Mutations in a minibinder against an MmcQ/YjbR family protein

The target was an MmcQ/YjbR family DNA-binding protein from Oscillospiraceae.

Target sequence: MSRPAQKQRLAAFAQEAFGVLPEYLWADSPGCFVLRHPISKKWFAVFMEVSGRRLGLESGEMVSIVNVKCDPLLIGSLLMEEGFFPAYHMNKSLWISILLDEKTGDKHIASLLEMSYEAVSLKRKKRRGAQEKSGELNP

Starting binder sequence: ELEKFLKKIKKLPSKSAKKLYKKLSNKDVKKQAKKIQKAIDEVNKIMIEVAKEIGKKGSKKERRDALFLLLDLRRFLKEELKKQ

Structure prediction before any mutation:
């Protein structure tokens, strides 16, 4: 029995861990789906199929990515690692793209998915001066 | 499993990692959801400290190893929390 692709394994993880299922919001992009927090209704993951050229790769072949919300300081560190890219189409200050090519392990991506889920589950209660949610421009 | 993480955490250059080591060395940590959650919160804090400190001066390998160790530990602690 062949192993499911990393994208399918991560979607299965999210179902088990958070009780959420993919929402396919773009008819013309059937491989693209979001994961939405069931209480806050905010997106915490966006799975996409994009040309590698959009990530700055040499090949223009289609690749799978997942966008997750991530602390800006952690984004800076992750961007130094293979397989991590500035967010595709999402706010680059608050999101990061992870290439789903088996090189970044499932457990590491699952941990980042959990952190993203938790980040959108909290109401903004912090007293941080003028800082606001400018980074959630699109869903 | 926890002992394996403890040995690796002990090698981290962060002062917050030493606090985490002490918390996880407590024999009762796995039996109390409150203590497990506090350890998870400390892991989150250490990841930020590692990103700041090692990103400035540390080797690329050292930063990568520390970050992924912390992600693995976080997953382990979340699984332990579910058992509560």
């Amino acid at each position: 029995m062949s192993r499911p692709a990393q994208k399918q394994r991560l979607a299965a993880f999210a179902q088990e861990a958070f009780g959420v299922l993919p929402e396919y919001l773009w008819a013309d992009s059937p491989g693209c789906f979001v994961l939405r927090h069931p209480i806050s209704k905010k997106w915490f993951a966006v799975f996409m199929e994009v040309s590698g050229r959009r990530l700055g790769l040499e090949s223009g072949e289609m690749v799978s990515i997942v966008n997750v919300k991530c602390d800006p300081l952690l984004i800076g560190s992750l961007l130094m690692e293979e397989g991590f890219f500035p967010a595709y189409h999402m706010n680059k200050s608050l999101w990061i793209s992870i290439l789903l090519d088996e090189k970044t392990g499932d457990k590491h991506i699952a941990s980042l998915l959990e952190m993203s889920y938790e980040a959108v589950s909290l109401k903004r209660k912090k007293r941080r001066g003028a800082q606001e949610k400018s980074g959630e421009l699109n869903p | 499993e926890l002992e394996k993480f403890l040995k690796k955490i002990k090698k981290l250059p962060s002062k917050s990692a030493k606090k985490l080591y002490k918390k996880l060395s407590n024999k009762d940590v796995k039996k109390q959801a409150k203590k497990i959650q506090k350890a998870i919160d400390e892991v989150n804090k250490i990841m930020i400290e590692v990103a700041k400190e090692i990103g400035k001066k540390g080797s690329k390998k050292e930063r990568r190893d520390a970050l992924f160790l912390l992600l693995d530990l976080r997953r382990f602690l979340k699984e332990e929390l579910k058992k509560q």

Every structure and outcome described here came from computation, and nothing was measured experimentally.

The first candidate, R64->L, was computed to be unfavorable. In the binder's fourth helix, R64 had rested against target E81. Leucine kept that contact, but binder L71 lost touch with target H108. A long, positive side chain probably suited this acidic neighbor better than a short, nonpolar one.

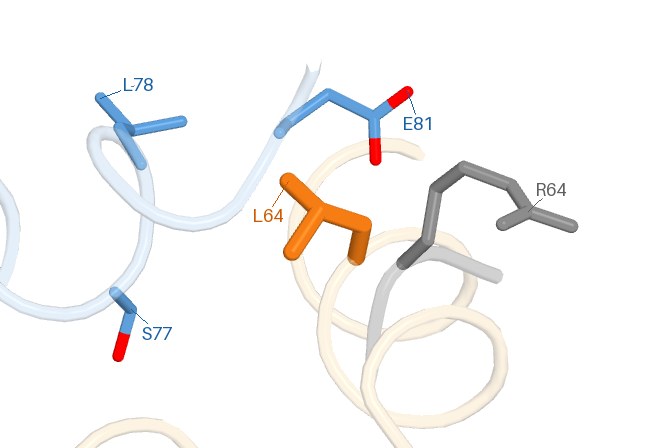
R64->L is shown near target S77, L78 and E81, with the old side chain gray, the new one orange and target residues blue. These views use one predicted model apiece and draw its polar contacts as dashes; a bond that most other predictions lack is treated as absent in the text.

With R74->M, in the same helix, computed binding went down. Arginine had formed salt bridges with target E114 and E118 while lying against M115, and methionine kept only the nonpolar contact. Binder L71 and D72 also lost their hydrogen bonds to target S111 and H108. New bonds from binder R64 to target E82 and T104 apparently did not compensate.

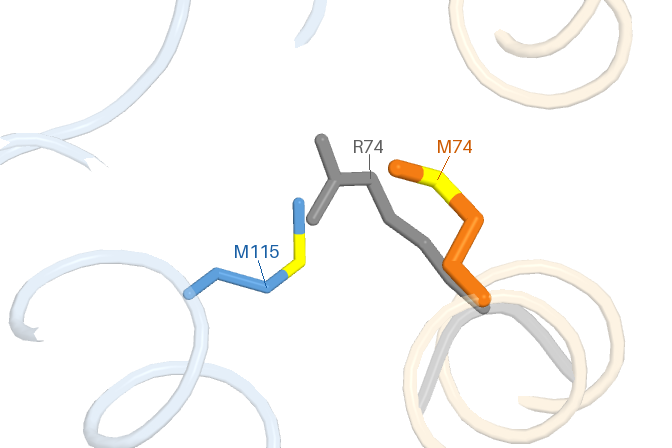
R74->M is shown beside target M115, with the old binder laid onto the new pose.

The pair F68->T/L71->R was strongly disfavored by the calculation. Both original side chains had touched target H108, and L71 had also contacted L112 and S111, hydrogen-bonding to the latter through the backbone. The candidate could not be placed reliably on the target. Making this nonpolar patch polar was a plausible cause, although neither mutation could be blamed alone.

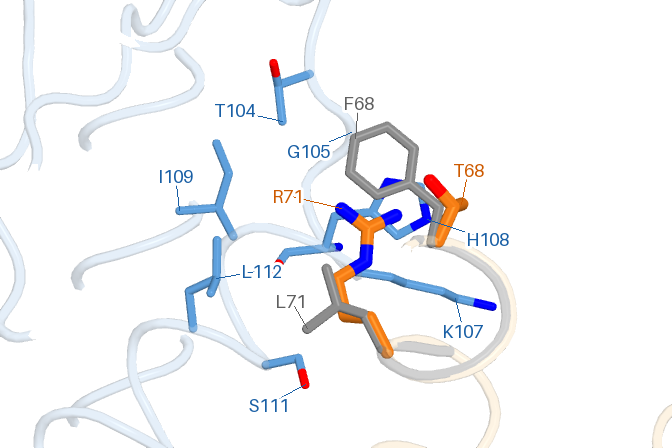
F68->T/L71->R is shown on the earlier design's pose, near target residues including H108, S111 and L112.

K60->M ranked worse than the best design so far, still the starting sequence. The lysine, in the fourth helix, had only grazed target M80 and E81. Methionine settled against M80 and binder D72 reached target K107, while binder L71 parted from target H108. Removing a positive charge near E81 may have outweighed the added packing.

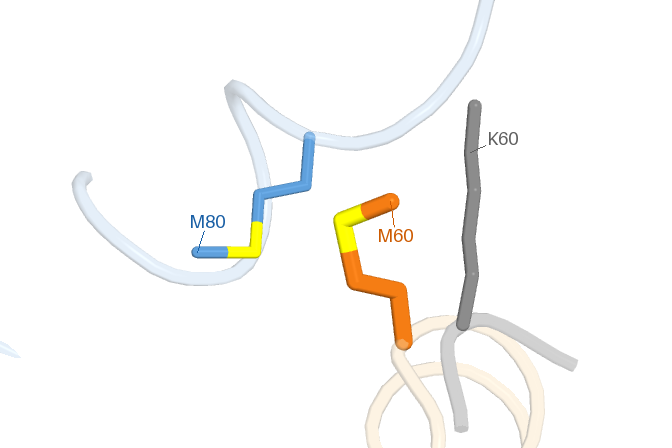
K60->M is shown beside target M80.

A51->N was predicted to be very harmful. This alanine in the binder's third helix lay just within reach of target L73, L74 and S77, and its replacement left the binding pose uncertain. A larger, polar amide probably fitted poorly so close to the leucines.

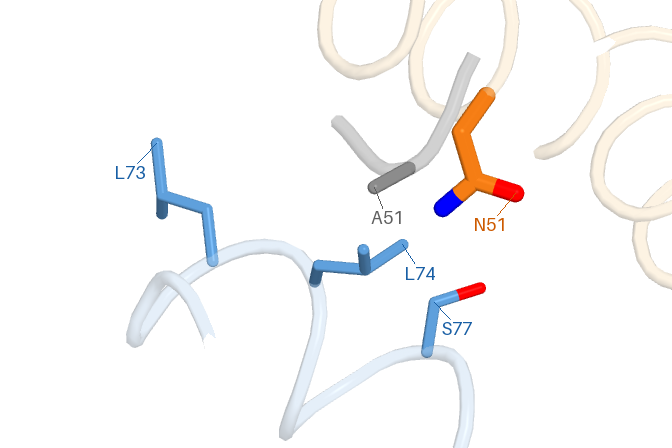
A51->N is shown on the earlier design's pose, near target L73, L74 and S77.

Computed binding fell with R74->I. Isoleucine could not form the salt bridges to target E114 and E118, and it scarcely reached M115. The binder shifted, with its M47 moving from target M115 to L74 and its L71 losing the hydrogen bond to target S111. As with methionine, the result suggested that a nonpolar residue could not replace this arginine.

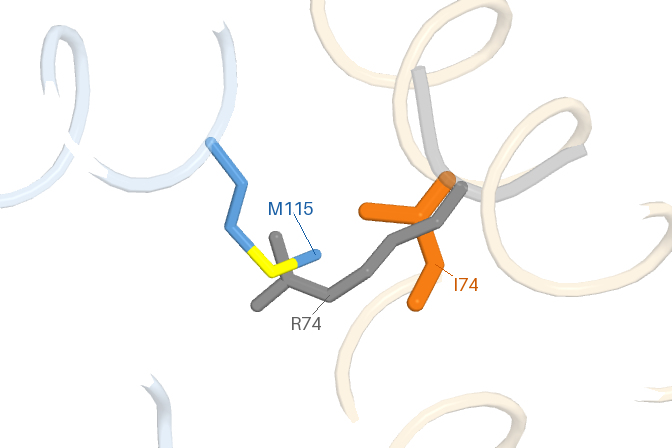
R74->I is shown beside target M115, with the old binder laid onto the new pose.

L71->F ranked far worse. Leucine had fitted among target H108, S111 and L112, whereas phenylalanine yielded no dependable pose. Since both are hydrophobic, the likely difficulty was the size and rigid shape of the ring.

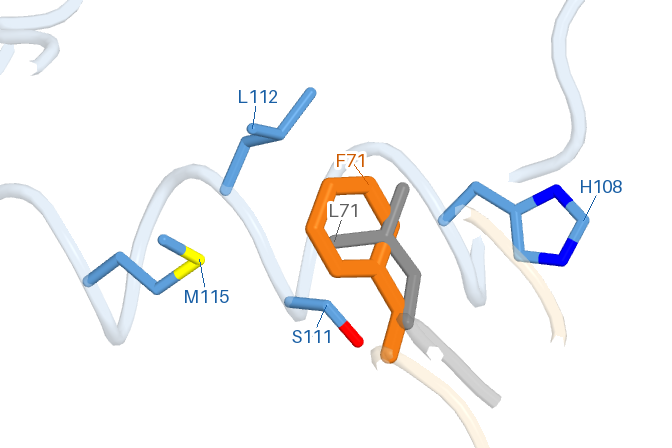
L71->F is shown among target H108, S111, L112 and M115.

The calculation disfavored F68->V. The phenylalanine ring had lain against target H108, and with valine the binder's placement became uncertain. A short, branched side chain presumably could not reach as far or offer the same flat surface, which may also have applied to the earlier threonine.

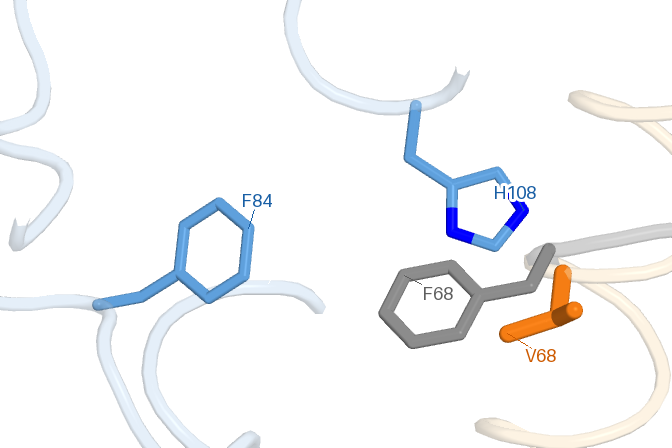
F68->V is shown near target F84 and H108.

R63->M sent computed binding sharply down. In the fourth helix, R63 had both leaned on target M80 and formed a salt bridge with E81. No trustworthy pose emerged for methionine, which could in principle supply the packing but not the charge, so the ion pair probably mattered.

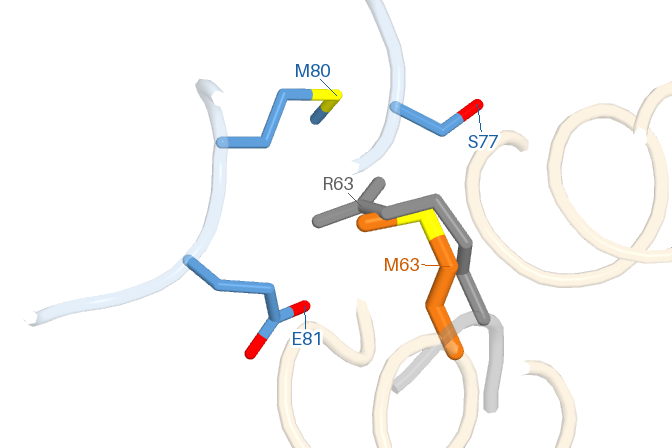
R63->M is shown near target S77, M80 and E81.

The combination G55->S/R74->K was computed to be highly unfavorable. G55 sat in a binder loop at the edge of target M80, and R74 bridged to target E114 and E118. Although lysine preserved the charge, the complex could not be modelled with confidence. Either the loss of arginine's broad hydrogen-bonding group or a less flexible loop could have been responsible.

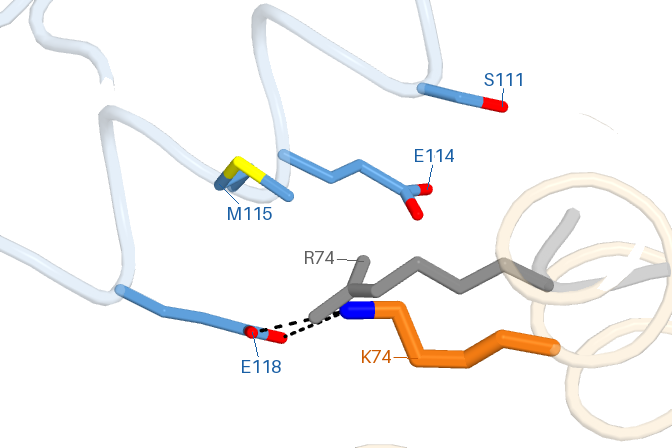
R74->K is shown near target S111, E114, M115 and E118.

M47->I/L71->Y also ranked far below the best design so far. M47, in the third helix, had contacted target M115, close to where binder L71 met target S111 and L112. The new arrangement was unresolved. Tyrosine may have crowded the site as phenylalanine appeared to, but its effect could not be separated from that of the isoleucine.

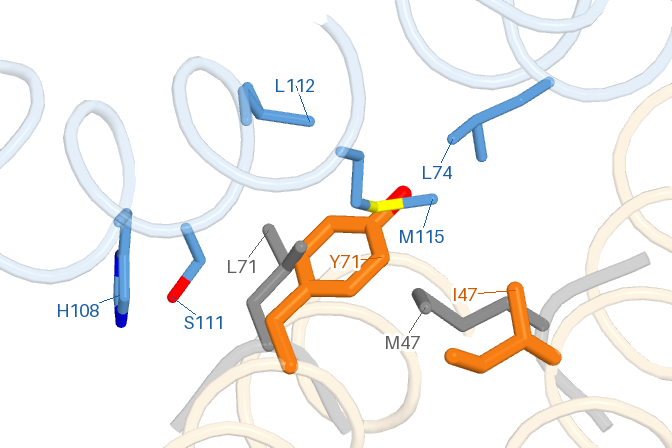
M47->I/L71->Y is shown near target L74, H108, S111, L112 and M115.

For K78->E, the predicted harm was large. This lysine, late in the fourth helix, had run alongside target E114 and paired with E118. Reversing its charge left no credible pose, most likely because the new glutamate was repelled by those of the target.

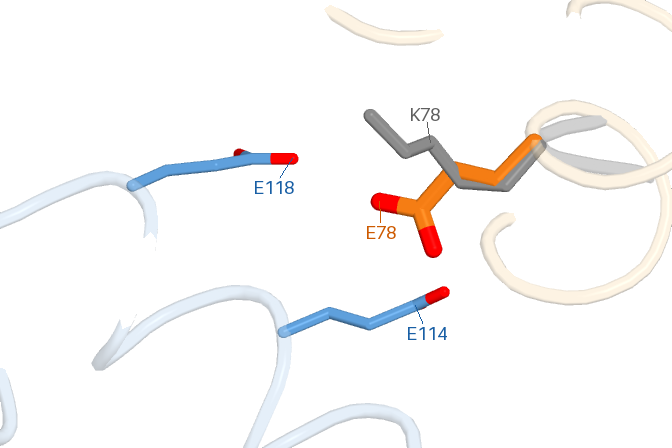
K78->E is shown on the earlier design's pose, near target E114 and E118.

I54->Q/K82->R was favored by the calculation and became the best design so far. Neither original residue had touched the target consistently. In the binder's loop, Q54 now lay against target M80, while R82, near the end of the fourth helix, still had no lasting partner. Binder R75 lost its salt bridge to target E114. The M80 contact may have helped, but the two mutations were not tested separately.

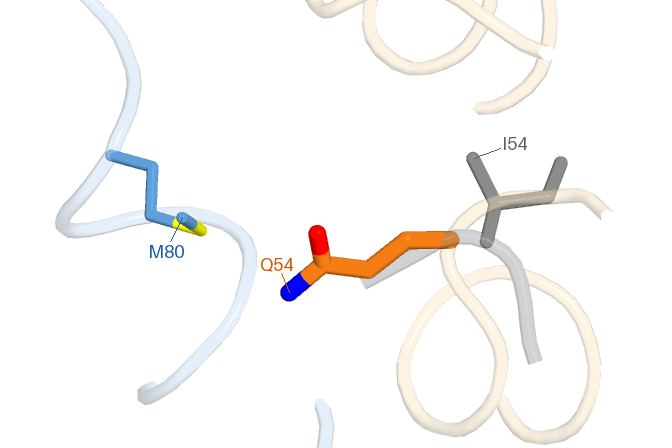
I54->Q is shown beside target M80.

Adding D72->E raised computed binding, and this mutation was also carried forward. In the preceding design, D72 had formed a salt bridge with target K107 and a hydrogen bond with H108, whereas the longer glutamate only brushed them. Elsewhere, binder R75 regained its bridge to target E114 and binder L67 met target L74, while binder I48 left target L73. The local contacts did not explain the gain, which may have come from these wider adjustments.

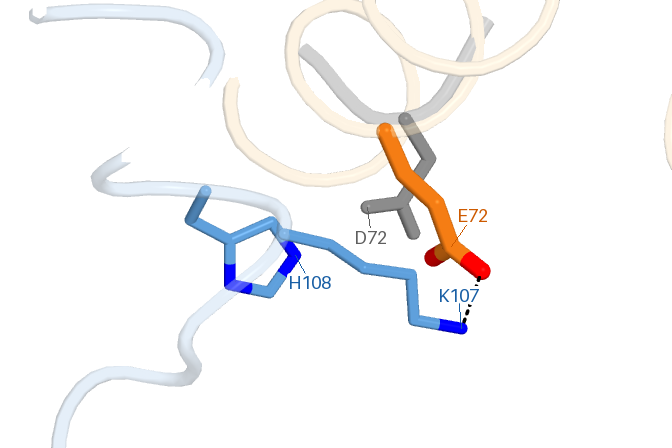
D72->E is shown near target K107 and H108.

R75->H, made on that background, was predicted to be very helpful and gave a new best design so far. Arginine had touched target F13 and paired with E114. Histidine nestled among target F13, K107, A110, S111 and E114, and hydrogen-bonded to E114, although binder I48 lost contact with target D71. The compact ring seemed to fill this site more snugly while retaining a polar link to the glutamate.

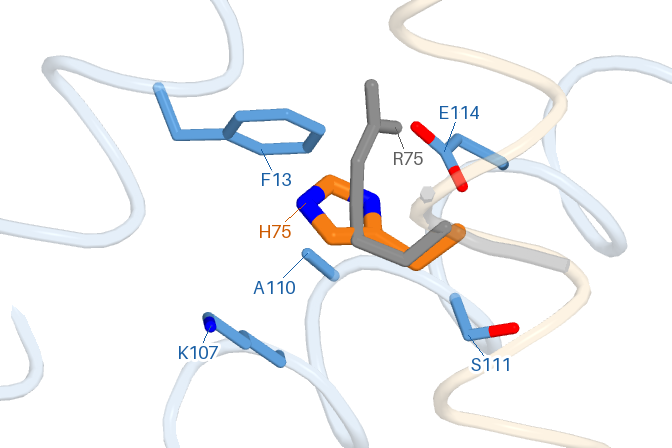
R75->H is shown among target F13, K107, A110, S111 and E114.

G55->N/L67->F left computed binding essentially unchanged and was not kept. Loop position 55 made no persistent target contact with either residue. In the fourth helix, L67 had only skimmed target L74 and S77, whereas phenylalanine pressed against L74 and L78. Binder M47 and I48 also gained contact with target L74, but binder K52 lost target L73. The added hydrophobic contact thus came with no net predicted benefit.

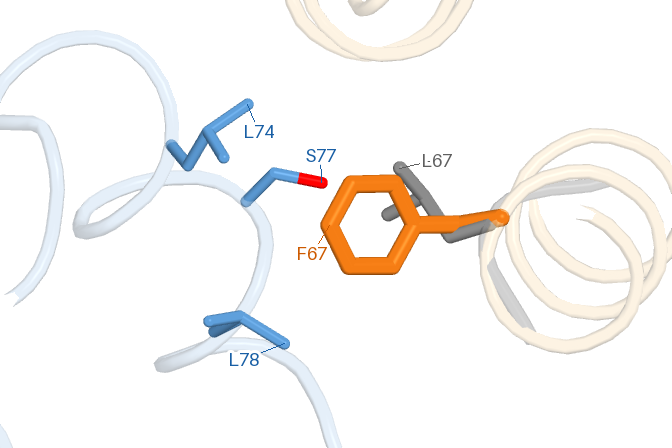
L67->F is shown near target L74, S77 and L78.

The best design overall carried I54->Q/D72->E/R75->H/K82->R. It ranked far better than the starting binder, and its interface was predicted with confidence. In this model, binder R82 reached target A17 and formed a salt bridge with E114, while Q54 was no longer among the steady contacts.

Final binder sequence: ELEKFLKKIKKLPSKSAKKLYKKLSNKDVKKQAKKIQKAIDEVNKIMIEVAKEQGKKGSKKERRDALFLLLELRHFLKEELRKQ

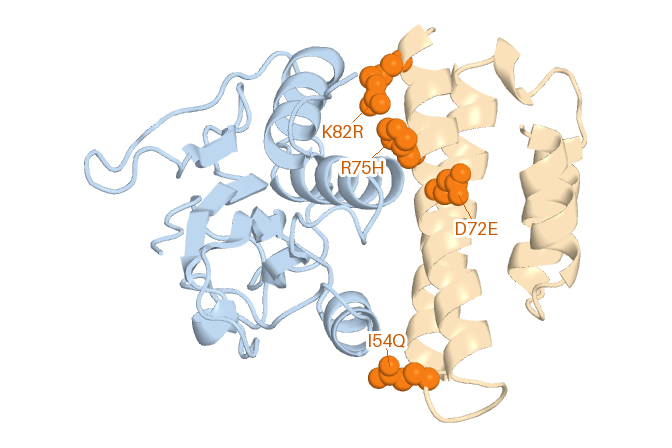
The final complex is shown with the target pale blue, the binder pale orange and the side chains that differ from the start as orange spheres.

Taken together, the predictions favored an interface carried mainly by the binder's fourth helix, with a closely fitted center. They preferred leucine at position 71 against target S111 and L112, an aromatic ring at 68 against H108 and F84, and histidine at 75 between F13 and E114. Glutamate was preferred to aspartate at 72, near target K107. In the third helix, a small alanine at 51 suited target L73, alongside binder I48 and K52, while binder M47 covered target M115.

Around this center, the calculations favored long, positive side chains facing the target's acidic residues: arginines at 63 and 64 and lysine at 60 near E81, and arginine at 74 and lysine at 78 near E114 and E118. The changes they argued against were nonpolar replacements at 60, 63, 64 or 74, charge reversal at 78, a bulky ring at 71, a short side chain at 68 and a larger, polar one at 51.